Engineer: The target is a bacterial SnoaL-like domain-containing protein: MYHRIVRSRVLATFAHLNSHDYRSVVDTFSPHITHRFAGDHALGGMRHSRTAAQRWYERLFRLFPDLRFFVENIVVAGLPHHTQVAVQFRVELTDPVGERYENRVAQLIRIKWGKIVHIDLYEDTSKLVRLLTMLSDCGTTEASAAPITD

The starting minibinder is: MDENDDGYDYAEEYLDELEQALIRSGNMSLEAYRLYEKAVKKVLKKPPNDKEAFEKIFAEFERKLKALQ

This is the structural model for those sequences.
Amino acid sequence: MYHRIVRSRVLATFAHLNSHDYRSVVDTFSPHITHRFAGDHALGGMRHSRTAAQRWYERLFRLFPDLRFFVENIVVAGLPHHTQVAVQFRVELTDPVGERYENRVAQLIRIKWGKIVHIDLYEDTSKLVRLLTMLSDCGTTEASAAPITD
Amino acid sequence: MDENDDGYDYAEEYLDELEQALIRSGNMSLEAYRLYEKAVKKVLKKPPNDKEAFEKIFAEFERKLKALQ
């Protein structure tokens, strides 16, 4: 029962992201969440607050306004006081030259008593950096900005 | 051995099937999630051995989910 509830909350999270409702997602975070995206790029680095994590989602959807998320697998371990979640999902968007872009993402989540306390995201970084370079070359200067950290 | 016998609990099986059908659909919208959530609530309100009710709930969910596409 508990693990099913956790998987359902993960599905709800991605449904909200696909409606561009990242505020509802950030509301489930601990105020002191650690939020990391692997790699040295505009979306990389580590955030140490819910406020910084929200700025990261704002940047994400400014850079990729047509970004869509597709959950492929959810694995849950542990109990309410310490729950670990692994999510495999795919993202899709249209790149600056009109071609379909896809990436596969592994997301590791830690939950304590219903609040998300840690998020760690991994994808094909070389593919993402090429996309960010294309955006920057087309005049989107935020694509080459320093990562959001605090 | 017969899974249709006496007090067999079909609810867990159909809850798993609902989740997998949502994931397989590739439709990760709030509307699809709300259909899934409603179907889950219907399963939880039925006696756990009511296989025919669960089959009807699942079929209705799939029909509505496909209609969103």

Analyst: All structures and binding effects here are computed, not measured.

Engineer: How do L22Y+I23Y+L30I on the binder affect recognition of the target?

Analyst: Predicted recognition suffers badly. In the parent, Leu22 grazes target Leu11, Ile23 meets target Glu72, and Leu30 covers target Ala15, His16 and Ser19. The variant has no reliable pose, and no single replacement can be blamed.

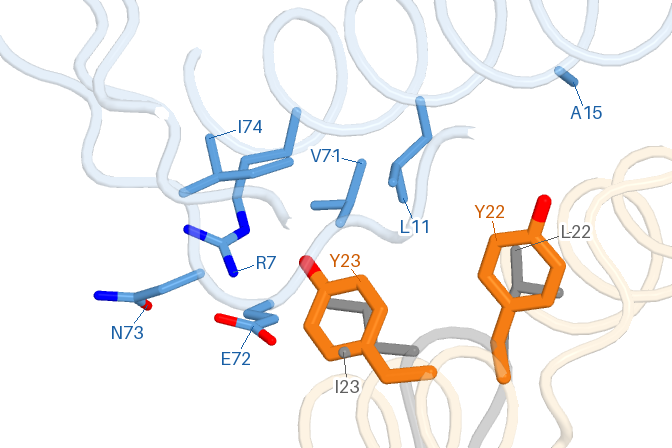
I23Y and L22Y near target Leu11, Val71 and Glu72, with old side chains gray, new ones orange and target residues blue. Only one of the repeated predictions is pictured each time, with dashes for its possible hydrogen bonds; a bond that most other predictions lack is treated as absent in the text.

Engineer: Judge D16Q+E19W+M28L: does binding drop?

Analyst: Yes, predicted binding drops sharply, with no convincing pose. Binder Asp16 and Glu19 form salt bridges with target Arg4 and Arg7 respectively, which neutral replacements cannot do. Met28, which rests on target Val71, changes too, so the cause is uncertain.

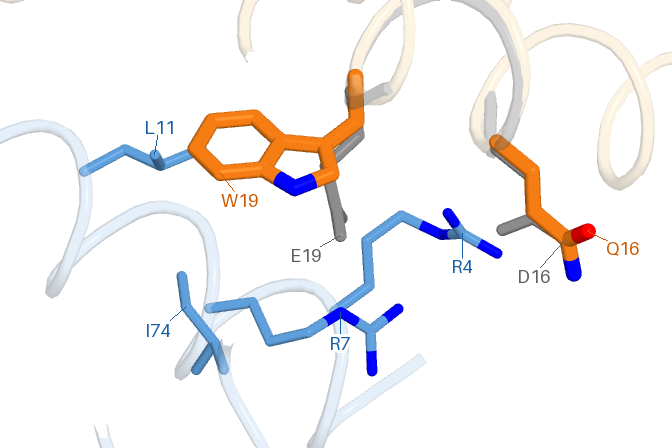
E19W and D16Q laid onto the parent's pose, near target Arg4 and Arg7.

Engineer: Identify the impact of L15A+I23Y+L30I on binding strength.

Analyst: Predicted strength increases, and this becomes the parent. Binder Ala15 still packs against target Arg4, while Ile30 keeps target Ala15 and His16 but loses Ser19. Tyr23 reaches beyond target Glu72 to Leu11 and Val71, and binder Glu19 also gains Leu11. Broader hydrophobic contact may help, though the replacements share the credit.

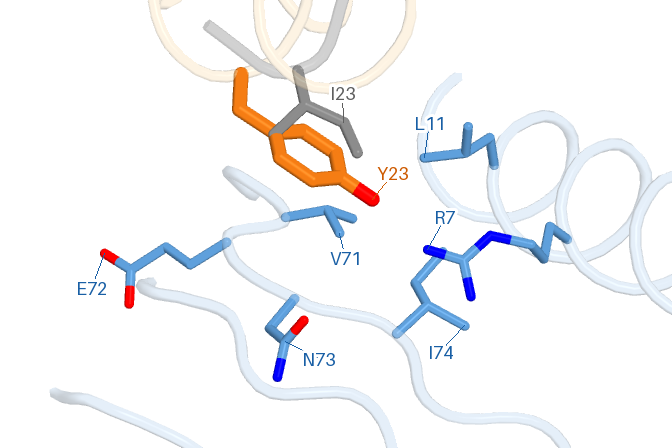
I23Y near target Leu11, Val71 and Glu72.

Engineer: How does E12Q+D16N+Y33H change affinity?

Analyst: It probably lowers it. On the binder's first helix, both salt bridges from positions 12 and 16 to target Arg4 become hydrogen bonds, plausibly weaker without the charge. His33 keeps the tyrosine's packing but loses its hydrogen bond to target Ser8, which binder Glu37 now supplies.

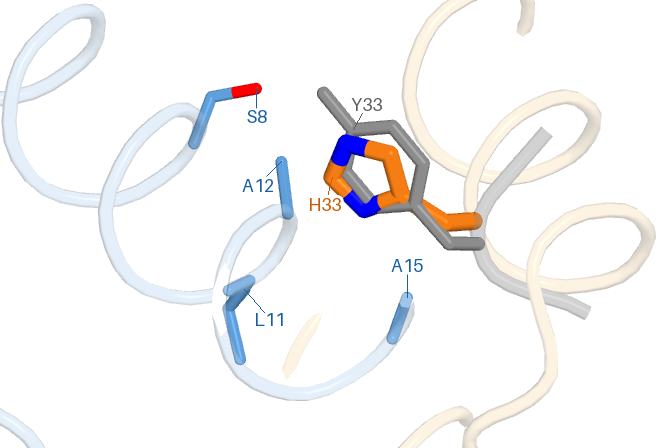
Y33H near target Ser8, Leu11, Ala12 and Ala15.

Engineer: What's E19S likely to do to binding?

Analyst: Likely diminish it greatly, and no dependable pose emerges. In this parent, Glu19 bridges target Arg4 and Arg7 and lies against Leu11. Serine presumably lacks both the charge and the reach.

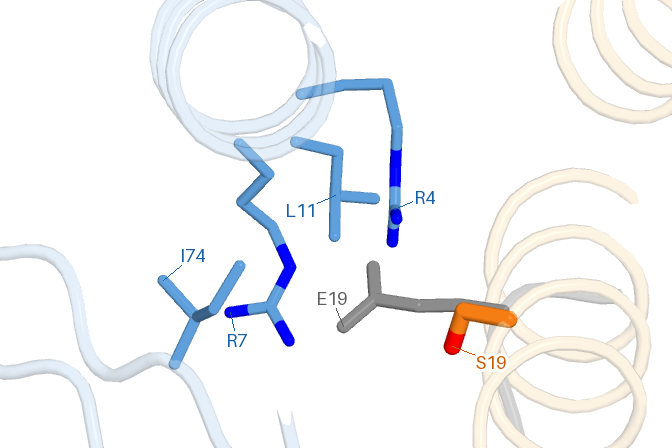
E19S laid onto the parent's pose, near target Arg4, Arg7 and Leu11.

Engineer: Would I30V be a step backward?

Analyst: Yes, predicted binding worsens. Ile30, on the binder's second helix, covers target Ala15 and His16. Valine, a carbon smaller, reaches only Ala15, suggesting that it underfills the site.

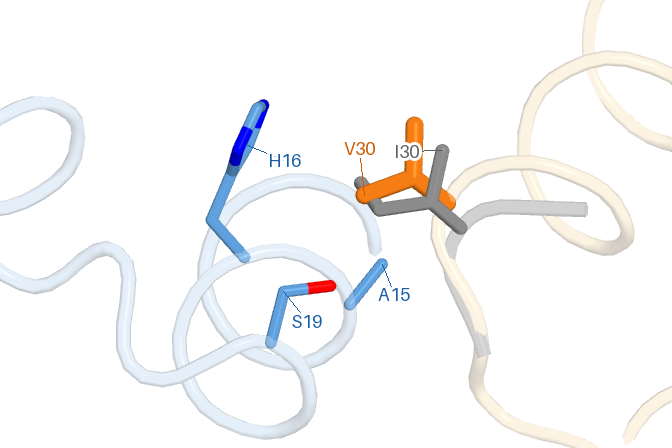
I30V near target Ala15, His16 and Ser19.

Engineer: What effect does V40S have on recognition?

Analyst: Predicted recognition looks essentially the same, so the parent stays. Val40, further along that helix, packs against target Arg4. Serine makes no lasting contact, but binder Leu44 picks up Arg4, perhaps compensating.

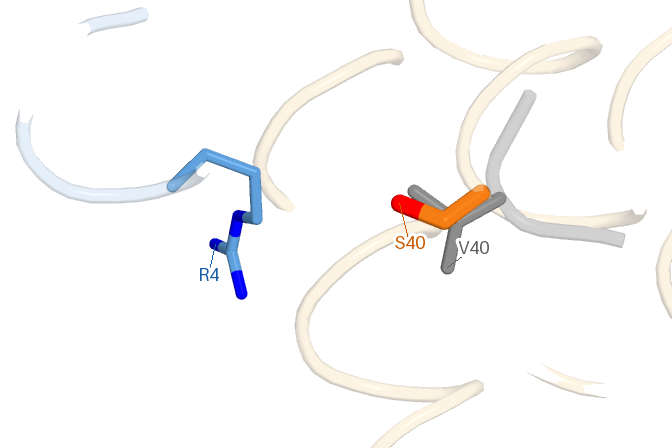
V40S near target Arg4.

Engineer: Judge G26P: does binding drop?

Analyst: Yes, steeply in the prediction. Gly26, in the loop between the binder's helices, brushes target Phe70, and proline brushes Arg68 as well. Those contacts don't explain the loss. The turn may need a backbone shape that glycine allows and proline forbids.

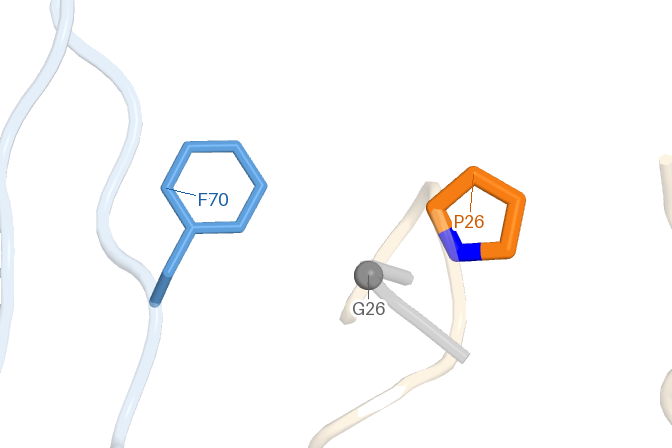
G26P near target Phe70.

Engineer: Identify the impact of E19K.

Analyst: Computed binding strength decreases greatly, without a credible pose. Lysine puts a positive charge where glutamate paired with target Arg4 and Arg7. Repulsion is plausible, but serine's result suggests that losing the acid may be enough.

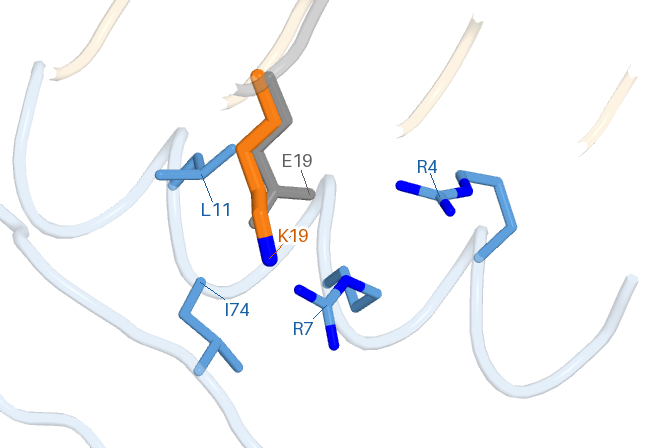
E19K laid onto the parent's pose, near target Arg4 and Arg7.

Engineer: How does E19I+Y23L+I30V change affinity?

Analyst: It probably lowers it a great deal, and the pose is unresolved. Isoleucine cannot form Glu19's salt bridges, leucine removes the ring lying on target Leu11, Val71 and Glu72, and Val30 is already unfavorable alone. Their shares can't be separated.

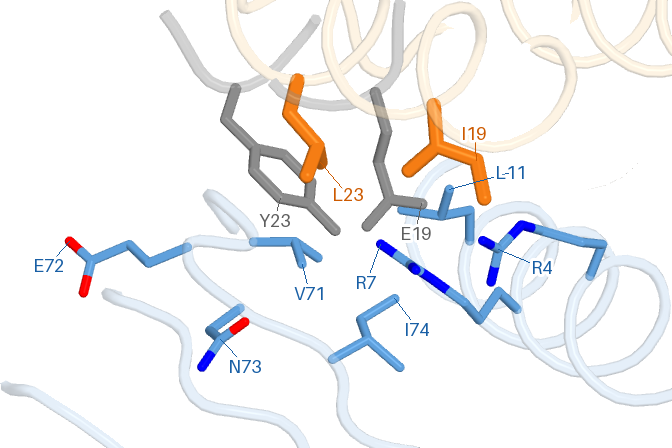
Y23L and E19I near target Arg4, Arg7, Leu11, Val71 and Glu72.

Engineer: What's M28S likely to do?

Analyst: Likely weaken binding severely, leaving no trustworthy pose. Met28, in the binder's loop, packs against target Phe70 and Val71, and its backbone hydrogen-bonds to target Asn18. Serine could still offer that backbone, so the long hydrophobic side chain seems to matter.

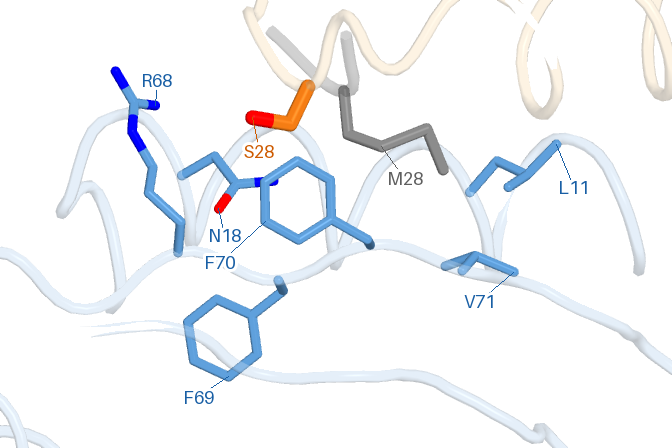
M28S near target Asn18, Phe70 and Val71.

Engineer: Would E12Q+G26V+Y33S be a step backward?

Analyst: Yes, a large one in the prediction, with no settled pose. Position 12 loses the charge facing target Arg4, the loop loses its glycine, and position 33 loses the ring covering target Leu11, Ala12 and Ala15. Any of these could contribute.

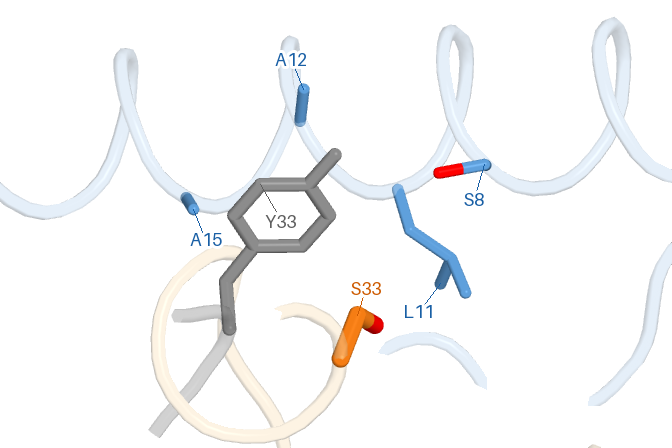
Y33S laid onto the parent's pose, near target Ser8, Leu11, Ala12 and Ala15.

Engineer: How is recognition affected by A15Q+E19D+I30Y?

Analyst: Predicted recognition suffers heavily, and placement is uncertain. Aspartate keeps Glu19's charge but may be too short to bridge target Arg4 and Arg7. Alternatively, the bulkier Gln15 could crowd target Arg4, or Tyr30 could crowd target Ala15 and His16.

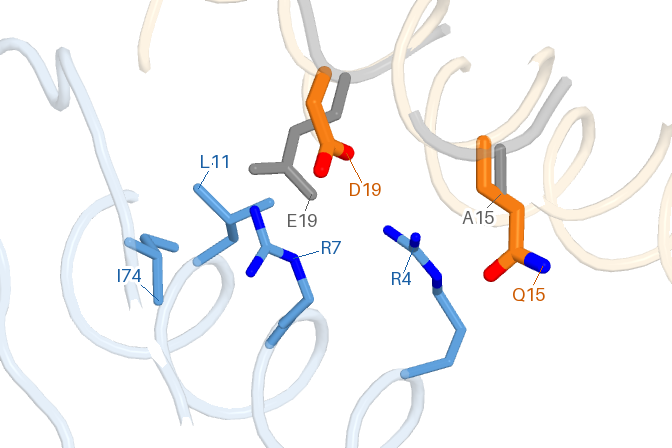
E19D and A15Q laid onto the parent's pose, near target Arg4, Arg7 and Leu11.

Engineer: Judge D16E+Y23V+Y33N: does binding drop?

Analyst: Yes, predicted binding drops. Glu16 only skims target Arg4 and Arg7, losing aspartate's salt bridge despite the same charge. Val23 retains just target Glu72, and Asn33 just target Ala12 and Ala15. Both lose target Leu11, and binder Tyr36's new contact with target Ser8 apparently doesn't compensate.

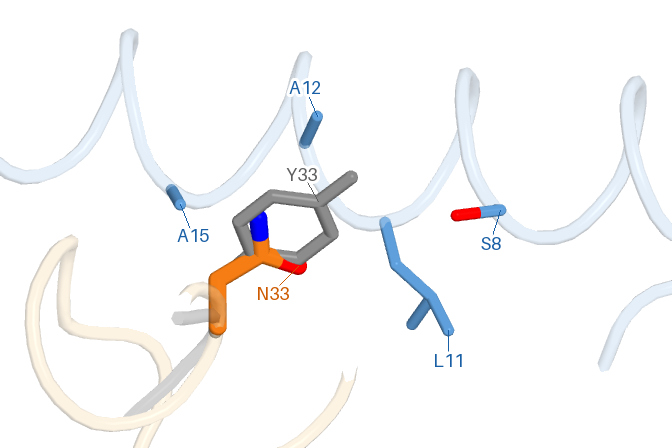
Y33N near target Ser8, Leu11, Ala12 and Ala15.

Engineer: Identify the impact of V40E.

Analyst: Predicted strength is about unchanged, and the parent stays. Glutamate keeps valine's packing on target Arg4 and adds a hydrogen bond to target Ser8, while binder Leu44 also meets Arg4. Added contacts need not bring a gain.

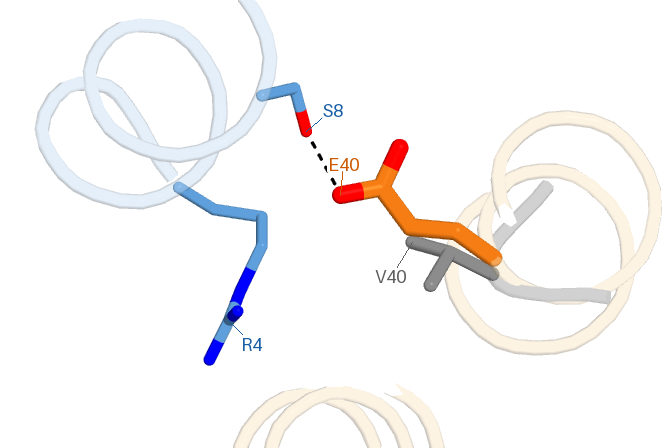
V40E near target Arg4 and Ser8.

Engineer: How does L22Y alone change affinity?

Analyst: It probably raises it, making this the parent. Leucine only grazes target Leu11, whereas the larger ring packs against it, plausibly burying more hydrophobic surface. Binder Leu44 also shifts from target Met1 to Arg4. This design differs from the poorly rated L22Y+I23Y+L30I only by L15A, so the smaller residue matters in this combination, perhaps by making room.

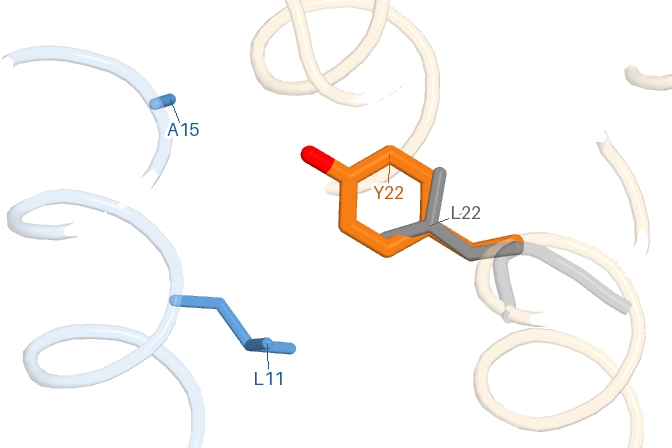
L22Y near target Leu11 and Ala15.

Engineer: What's E12M+Y33V+Y36I likely to do?

Analyst: Likely diminish binding greatly, with no clear pose. Methionine cannot keep Glu12's salt bridge to target Arg4. Binder Tyr33 and Tyr36 both lie on target Leu11, and Tyr33 hydrogen-bonds to the backbone of target Ser8. Smaller aliphatic residues probably can't substitute, though no replacement is isolated here.

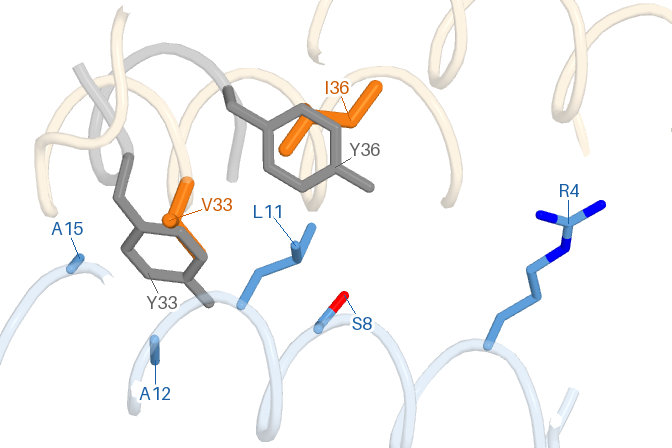
Y33V and Y36I near target Arg4, Ser8, Leu11, Ala12 and Ala15.

Engineer: Which design is best overall?

Analyst: The one carrying L15A+L22Y+I23Y+L30I, predicted to bind far better than the start, with a confident interface: MDENDDGYDYAEEYADELEQAYYRSGNMSIEAYRLYEKAVKKVLKKPPNDKEAFEKIFAEFERKLKALQ

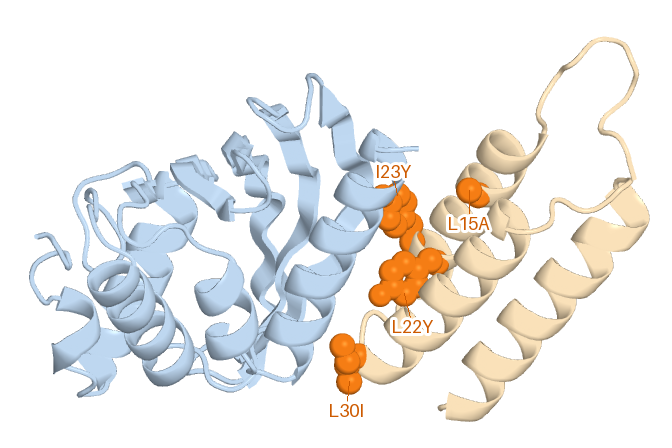
The final complex, target pale blue and binder pale orange, with changed side chains as orange spheres.

Engineer: What does this target want from a binder?

Analyst: The predictions favor acids facing target Arg4 and Arg7: above all Glu19, supported by Glu12 and Asp16. They also favor tyrosines at binder positions 22, 33 and 36 around target Leu11, and at 23 against target Val71 and Glu72, with a small alanine at 15. Evidence for Glu12, Asp16, Tyr23, Tyr33 and Tyr36 comes only from combined replacements.

Binder Met28 suits target Phe70 and Val71, Ile30 suits target Ala15 and His16, and position 40 tolerates serine or glutamate. The modelled results argue against removing the acids, shrinking the packing residues, or replacing the loop's Gly26 with proline.